# Substitutions in a minibinder against a DinB-like protein

The target is a DinB-like domain-containing protein from *Chitinophaga*.

Target sequence: MKKAIIHEQLILQFDAFADYIQNLSVHRFTVSPEGKWSAGQQLDHLIKSTKPVNSALALPRMLLRFWGAPKRPTMTYDEIVTEYQQVLSAGGHATKMYMPAIVEGYQREALLKQFIQQKDRLLQLLRQWHEDDLDKYLLPHPLMGKITIREVMYFTIYHTQHHLQSLKQRDQLNQSWSDQLERIFQ

Starting binder sequence: MTLEELLREAAEEVKELMESGEMSPESMEKVMSKTMAKLAKRRANGEEASDEDVDILVKFFEVLGFLYFA

Predicted complex (target, then binder):
């Protein structure tokens, strides 16, 4: 996937997540069903997960050499998705630092602003990177190990998409239940 | 000592804490504070130290935290 397409996919996934969150009721934003993260907590998690990516992209390239040089060809987007799904099924999960705090309804607008700021910064930084340099530097990833900048971009796209689909699925189940109750009590 | 050399020293210190099982948010903050103090000492000794150097230091520690606490 070339840098221009990565840029388009980052916009698509971040804006889709932000739009979904913005249109939730306060209840659907804050509810944590069955010990799972609320929509607000997933937003906070994505902010926390994106911030170190932006910090890494903003560092002088010479400092990224601290994590070594790539020893294999850059994986494709589909290979990154497969690798991530395998890590998750083996019991991979967020560490304590990336565990979201409790998120209250009044925090939504401030968190959405932070999320969009992270997106805008990511796109600005990515524009400054030369296409070939995306394959020349490694970043440490807590679940994926040392992966290239291009592979981190693929992970960022899919990770955002994955969380949005998880929210939509849970909200569709909740909406179906509310619709059933309305039909019963009509 | 250059900013790059300070950051390499900090990363080795973090690596040692990790290998000894002593890595925590508190021990990471201590390494960061120690590195910041060394940067401030460079200024006192007439070496160049800028607000950009502080910004780079903060970003570098955010990436280190991503590796060890993510």
């Amino acid at each position: 996937m070339k840098k221009a397409i990565i840029h388009e996919q980052l916009i698509l996934q971040f804006d889709a997540f932000a739009d979904y969150i913005q249109n939730l009721s306060v209840h659907r934003f804050t509810v944590s069903p069955e010990g799972k993260w609320s929509a607000g907590q997933q937003l906070d998690h994505l902010i926390k997960s994106t911030k170190p990516v932006n910090s890494a992209l903003a560092l002088p390239r010479m400092l990224l050499r601290f994590w070594g040089a790539p020893k294999r060809p850059t994986m494709t987007y589909d290979e990154i998705v497969t690798e991530y799904q395998q890590v998750l099924s083996a019991g991979g999960h967020a560490t304590k630092m990336y565990m979201p705090a409790i998120v209250e309804g009044y925090q939504r607008e401030a968190l959405l602003k932070q999320f969009i700021q992270q997106k805008d910064r990511l796109l600005q930084l990515l524009r400054q990177w030369h296409e070939d340099d995306l394959d020349k530097y490694l970043l440490p990833h807590p679940l994926m190990g040392k992966i290239t900048i291009r592979e981190v971009m693929y992970f960022t796209i899919y990770h955002t998409q994955h969380h949005l689909q998880s929210l939509k699925q849970r909200d569709q189940l909740n909406q179906s239940w509310s619709d059933q109750l309305e039909r019963i009590f009509q | 000592m250059t900013l790059e050399e300070l950051l390499r020293e900090a990363a080795e210190e973090v690596k040692e804490l990790m290998e000894s099982g002593e890595m925590s948010p508190e021990s990471m903050e201590k390494v960061m504070s120690k590195t910041m103090a060394k940067l401030a000492k460079r200024r006192a000794n007439g070496e160049e130290a800028s607000d950009e150097d502080v910004d780079i230091l903060v970003k570098f520690f955010e990436v280190l935290g991503f590796l060890y606490f993510a």

All structures and outcomes described here are computational predictions, and none has been tested experimentally.

## 1. Phe66Trp

Binder Phe66, in helix 3, lies against target Pro52, Tyr98, Pro140, His141 and Pro142. Replacing it with tryptophan leaves computed binding about the same, so the starting design is retained. The larger ring reaches target Val53 and Leu139 but gives up Tyr98 and Pro140, and these changes may offset each other.

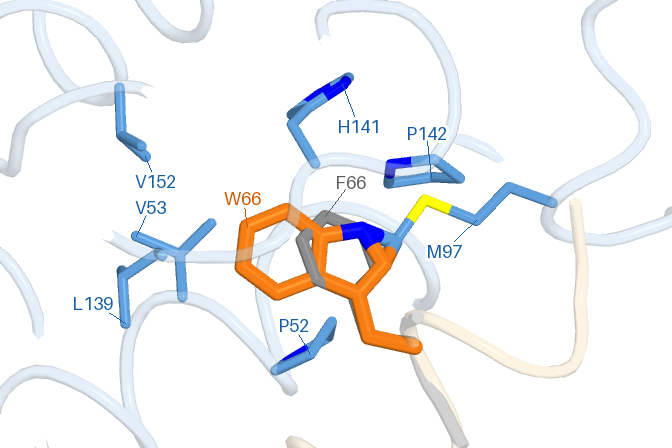
Phe66Trp near target Pro52, Val53, Leu139, His141 and Pro142, with the old side chain in gray, the new one in orange and target residues in blue. Here and below, any dashes link polar atoms that lie close in one sampled model; only those that persist from model to model count as bonds in the text.

## 2. Ala70Ile

The binder's last residue, Ala70, touches target Pro142 and forms a backbone hydrogen bond to target Thr95. With isoleucine here, computed binding is essentially unchanged, and the substitution is not kept. Ile70 rests on both target residues but lacks the hydrogen bond, apparently an even trade.

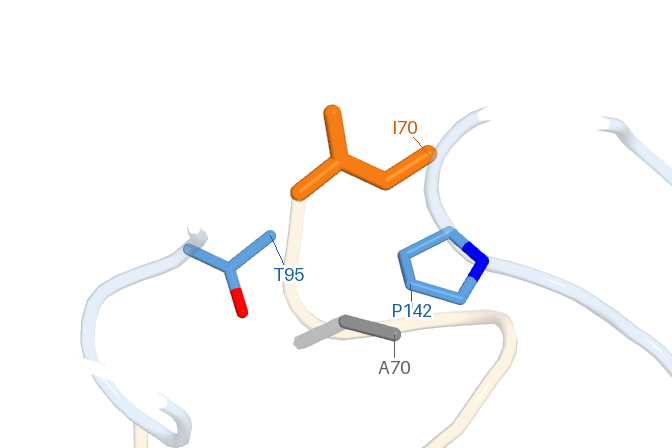
Ala70Ile beside target Thr95 and Pro142, with the old binder superimposed on the new pose.

## 3. Phe60Leu

Leucine replaces binder Phe60, a helix 3 residue that contacts target Trp67. Computed binding goes down relative to the starting design. The binder is no longer placed reliably, so its new contacts are unknown. Leucine is also hydrophobic, but may cover the target tryptophan less well than a broad aromatic ring.

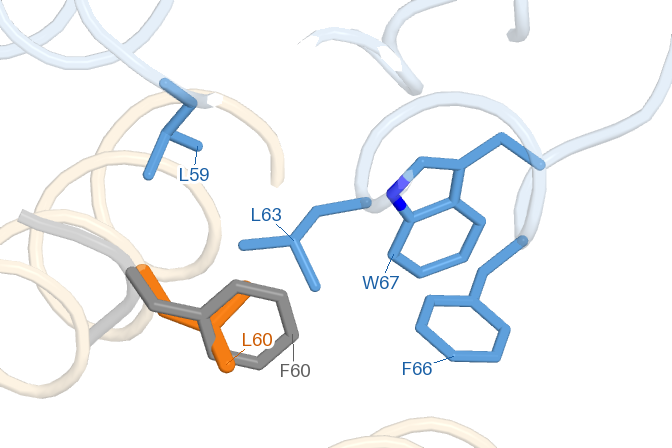
Phe60Leu with target Leu59, Leu63, Phe66 and Trp67.

## 4. Glu4Arg and Phe66Tyr

This variant reverses the charge of binder Glu4, which touches target Leu63 from helix 1, and adds a hydroxyl to binder Phe66, which lies among target Pro52, Tyr98 and Pro140 to Pro142. The pair sends computed binding down. The modelled arrangement is too uncertain to interpret. Burying an unpaired hydroxyl could be costly, but the arginine may equally be responsible.

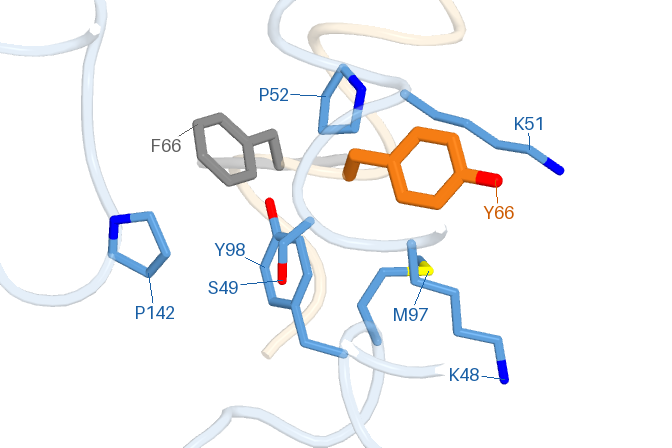
Phe66Tyr with nearby target residues, including Pro52, Met97, Tyr98 and Pro142.

## 5. Phe60Asn and Glu62Ile

Two helix 3 residues change together. Binder Phe60 contacts target Trp67, while binder Glu62 forms a salt bridge with target Lys51 and a hydrogen bond to target Ser55. Computed binding goes down sharply, and no dependable pose emerges. A polar side chain at a hydrophobic patch and a hydrophobic one at a polar patch are both plausible mismatches, although their effects cannot be separated.

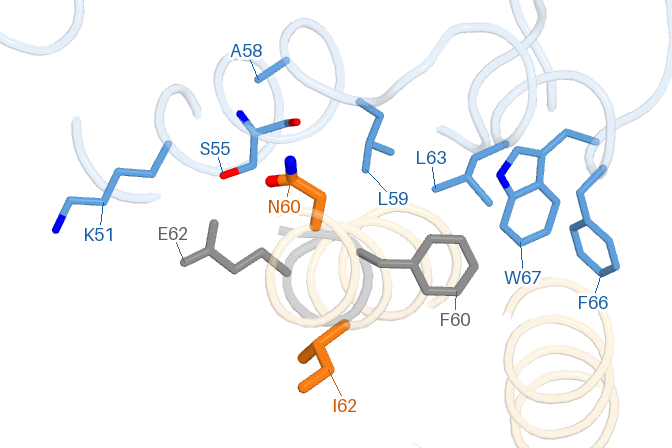
Phe60Asn and Glu62Ile near target Lys51, Ser55, Leu59, Phe66 and Trp67.

## 6. Gly65Val

Binder Gly65, in helix 3, only grazes target Met97 and Tyr98. When it becomes valine, computed binding goes down. The binder's position is uncertain, so contacts offer no explanation. The branched side chain may crowd the target where glycine allows a close approach.

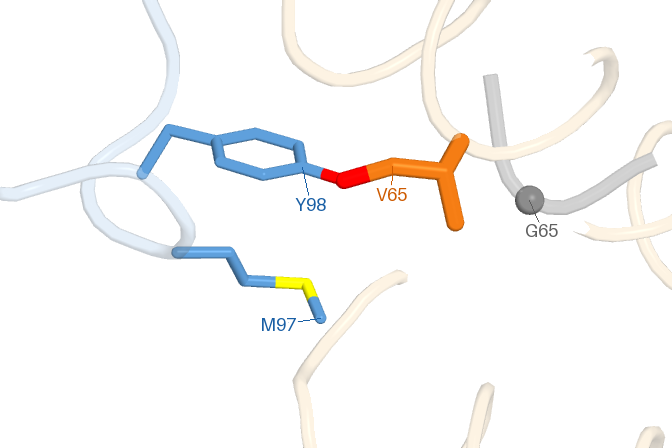
Gly65Val beside target Met97 and Tyr98.

## 7. Glu62Ser

Serine replaces binder Glu62, the polar partner of target Lys51 and Ser55. This single substitution brings computed binding down, and the starting design remains the best design so far. The complex cannot be modelled with confidence. Serine can form hydrogen bonds, but it is uncharged and probably too short to reach the same partners.

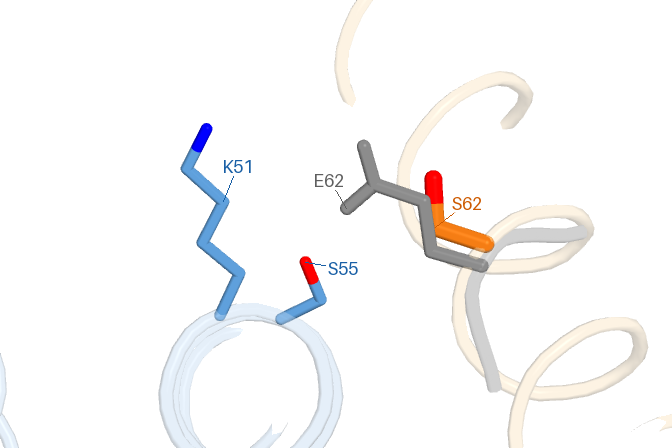
Glu62Ser with target Lys51 and Ser55.

## 8. Glu4Asp and Ile56Pro

Binder Glu4, next to target Leu63, is shortened to aspartate, and binder Ile56, which meets target Pro60 from helix 3, becomes proline. Computed binding goes down, with no reliable placement of the binder. Proline lacks the backbone amide hydrogen used in helices and may distort helix 3, though the aspartate could also contribute.

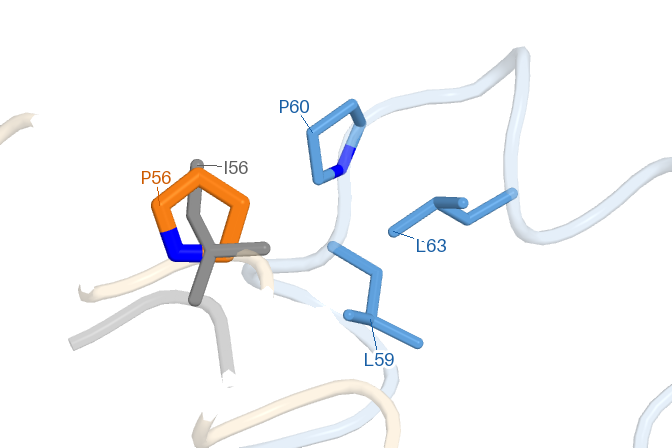
Ile56Pro near target Leu59, Pro60 and Leu63.

## 9. Ala11Leu and Leu67Ala

Binder Ala11 in helix 1 touches target Phe66, and binder Leu67 in helix 3 touches target Pro140. With the first enlarged and the second trimmed, computed binding goes up. This variant becomes the best design so far, and both substitutions are carried forward.

Each new residue keeps its predecessor's partner. Binder Arg8 and Phe60 now also contact target Phe66, while binder Glu62 loses its salt bridge to target Lys51. Leu11 may strengthen the cluster around the target ring, and Ala67 may ease the fit at target Pro140, but neither is tested alone.

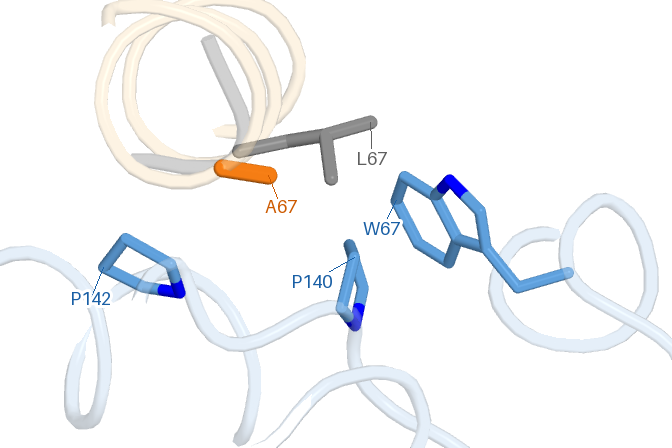
Leu67Ala with target Trp67, Pro140 and Pro142.

## 10. Lys59Glu and Phe66Trp

In helix 3, binder Lys59 runs along target Ser55, Ala58 and Leu59. Binder Phe66 now contacts target Pro52, Tyr98, His141 and Pro142, with a backbone hydrogen bond to Tyr98. Substituting both leaves computed binding about level with the best design so far, and the pair is not adopted.

Binder Glu59 gains a salt bridge to target Arg121 and takes over the hydrogen bond to target Ser55 from binder Glu62, but leaves target Ala58. Binder Trp66 adds target Val53, Leu139 and Val152. The added contacts do not explain why there is no net gain.

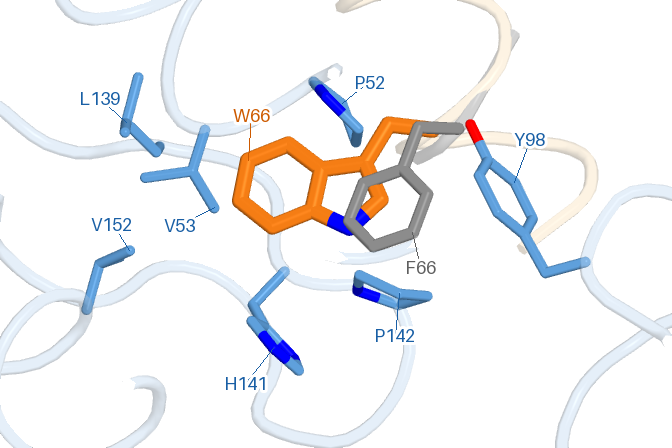
Phe66Trp among target Pro52, Val53, Tyr98, Leu139, His141, Pro142 and Val152.

## 11. Phe66Leu and Tyr68Phe

Leucine replaces binder Phe66 at the site lined by target Pro52, Tyr98, His141 and Pro142. Binder Tyr68, a helix 3 residue in marginal contact with target Trp67 and Pro140, loses its hydroxyl. Computed binding goes down steeply. The pose is too doubtful to assign contacts. Leucine may underfill the site, the hydroxyl may matter, or both.

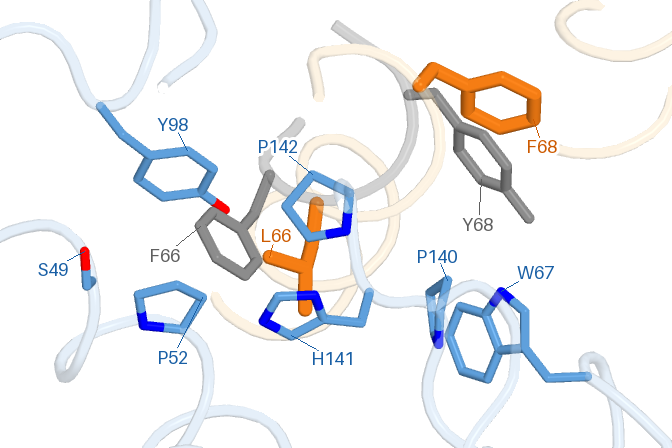
Phe66Leu and Tyr68Phe near target Pro52, Trp67, Tyr98 and Pro140 to Pro142.

## 12. Phe66Trp

Tryptophan alone now replaces binder Phe66, which contacts target Pro52, Tyr98, His141 and Pro142 in the design carrying Leu11 and Ala67. Computed binding goes up, and the substitution is carried forward.

Binder Trp66 reaches target Val53 and Leu139. It no longer rests against target Tyr98 but keeps the backbone hydrogen bond to it, and binder Leu64 loses contact with target Trp67. The larger ring probably fills the site more fully. Because the same substitution is neutral in variant 1, its benefit appears to depend on one or both substitutions from variant 9. Comparison with variant 10 suggests that Lys59Glu cancels the gain despite its salt bridge.

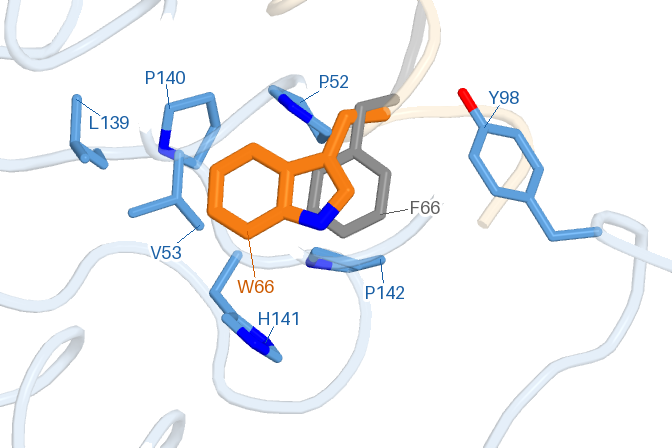
Phe66Trp with target Pro52, Val53, Tyr98 and Leu139 to Pro142.

## 13. Leu57Ala and Ala70Gln

Binder Leu57 in helix 3 has no consistent contact with the target, whereas the binder's terminal Ala70 now touches target Tyr98 and Pro142. Changing them to alanine and glutamine, respectively, moves computed binding up, and both substitutions are kept.

Neither new residue engages the target steadily. Elsewhere, binder Leu64 regains target Trp67, and binder Tyr68 hydrogen-bonds to that tryptophan and rests on target Pro140, which binder Val63 no longer touches. The benefit may therefore be indirect, through a small shift of helix 3, and cannot be assigned to either substitution.

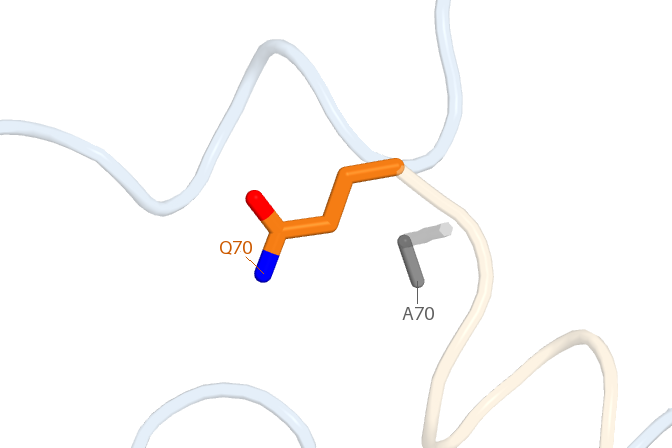
Ala70Gln, with the old binder superimposed on the new pose and no target residue near enough to show.

## 14. Arg43Ala and Val58Glu

Binder Arg43 in helix 2 and Val58 in helix 3 both lack stable target contacts. On their replacement, computed binding goes down from the best design so far. The new residues also stay clear of the target, but binder Tyr68 loses its interactions with target Trp67 and Pro140. Binder Glu62 gains contacts with target Lys51 and Pro52, and binder Val63 with target Pro140. The more negative charge or altered helix packing might reposition the binder, but the cause is unclear.

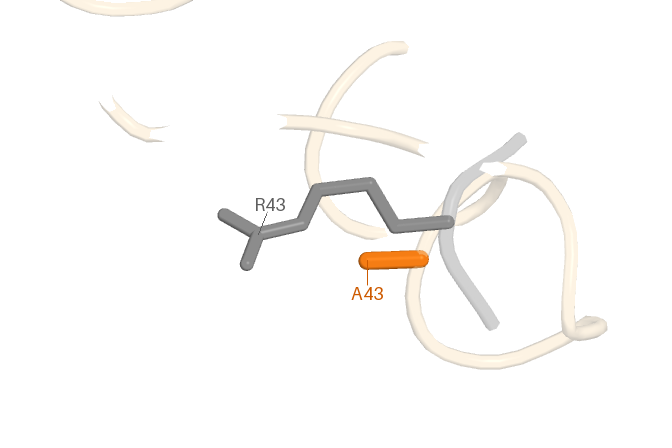
Arg43Ala, with no target residue close enough to be drawn.

## 15. Ala67Val

Valine replaces binder Ala67, which sits against target Pro140. Computed binding goes down, so alanine stays. Val67 still touches the proline, but binder Leu64 and Tyr68 disengage from target Trp67, and Tyr68 also leaves target Pro140. The extra bulk probably nudges helix 3 outward, consistent with the gain in variant 9, where leucine is removed from this position.

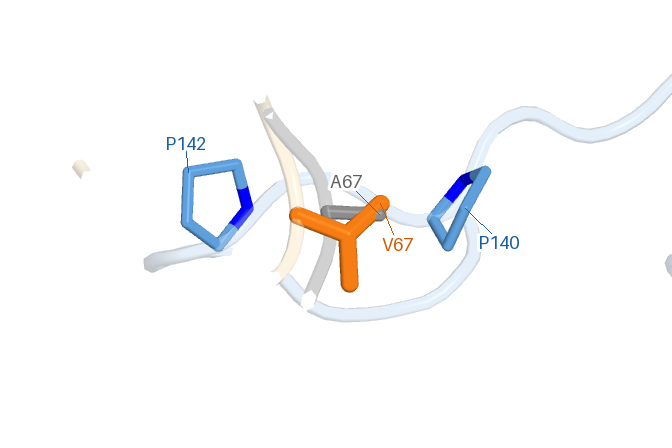
Ala67Val beside target Pro140 and Pro142.

## Final design and target preferences

Variant 13 is the best design overall, with computed binding far above that of the start and a confidently predicted interface. It carries Ala11Leu, Leu57Ala, Phe66Trp, Leu67Ala and Ala70Gln.

Final binder sequence: MTLEELLREALEEVKELMESGEMSPESMEKVMSKTMAKLAKRRANGEEASDEDVDIAVKFFEVLGWAYFQ

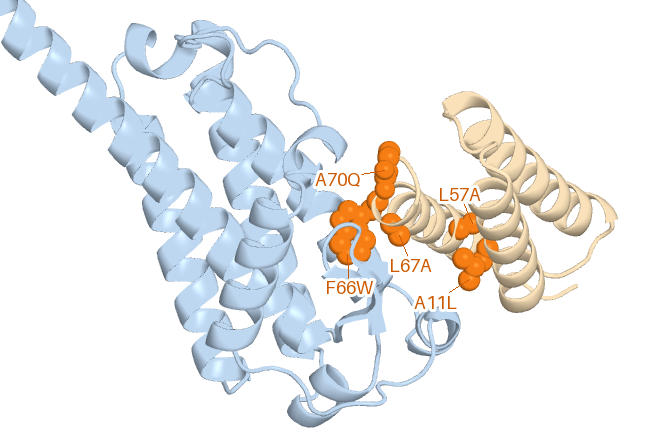
The final complex, with the target in pale blue, the binder in pale orange and side chains that differ from the start as orange spheres.

The predictions favor a largely hydrophobic helix 3 with two aromatic anchors. Binder position 66 suits a large ring against target Pro52, Val53, Tyr98, Leu139, His141 and Pro142, with tryptophan preferred once the binder carries Leu11 and Ala67. Binder position 60 favors phenylalanine over leucine, and joins binder Val63, Leu64 and Tyr68 around target Trp67. From helix 1, binder Glu4, Leu7, Arg8 and Leu11 cover target Leu63 and Phe66, while binder Ile56 in helix 3 meets target Pro60.

Small side chains are favored on either side of binder Trp66, with glycine at 65 and alanine at 67 each preferred to valine. Near target Ser55, the predictions favor keeping binder Glu62 and Lys59. They argue against shrinking the anchors and, less certainly because the substitutions come in pairs, against tyrosine at binder position 66, proline in helix 3, and added negative charge away from the interface.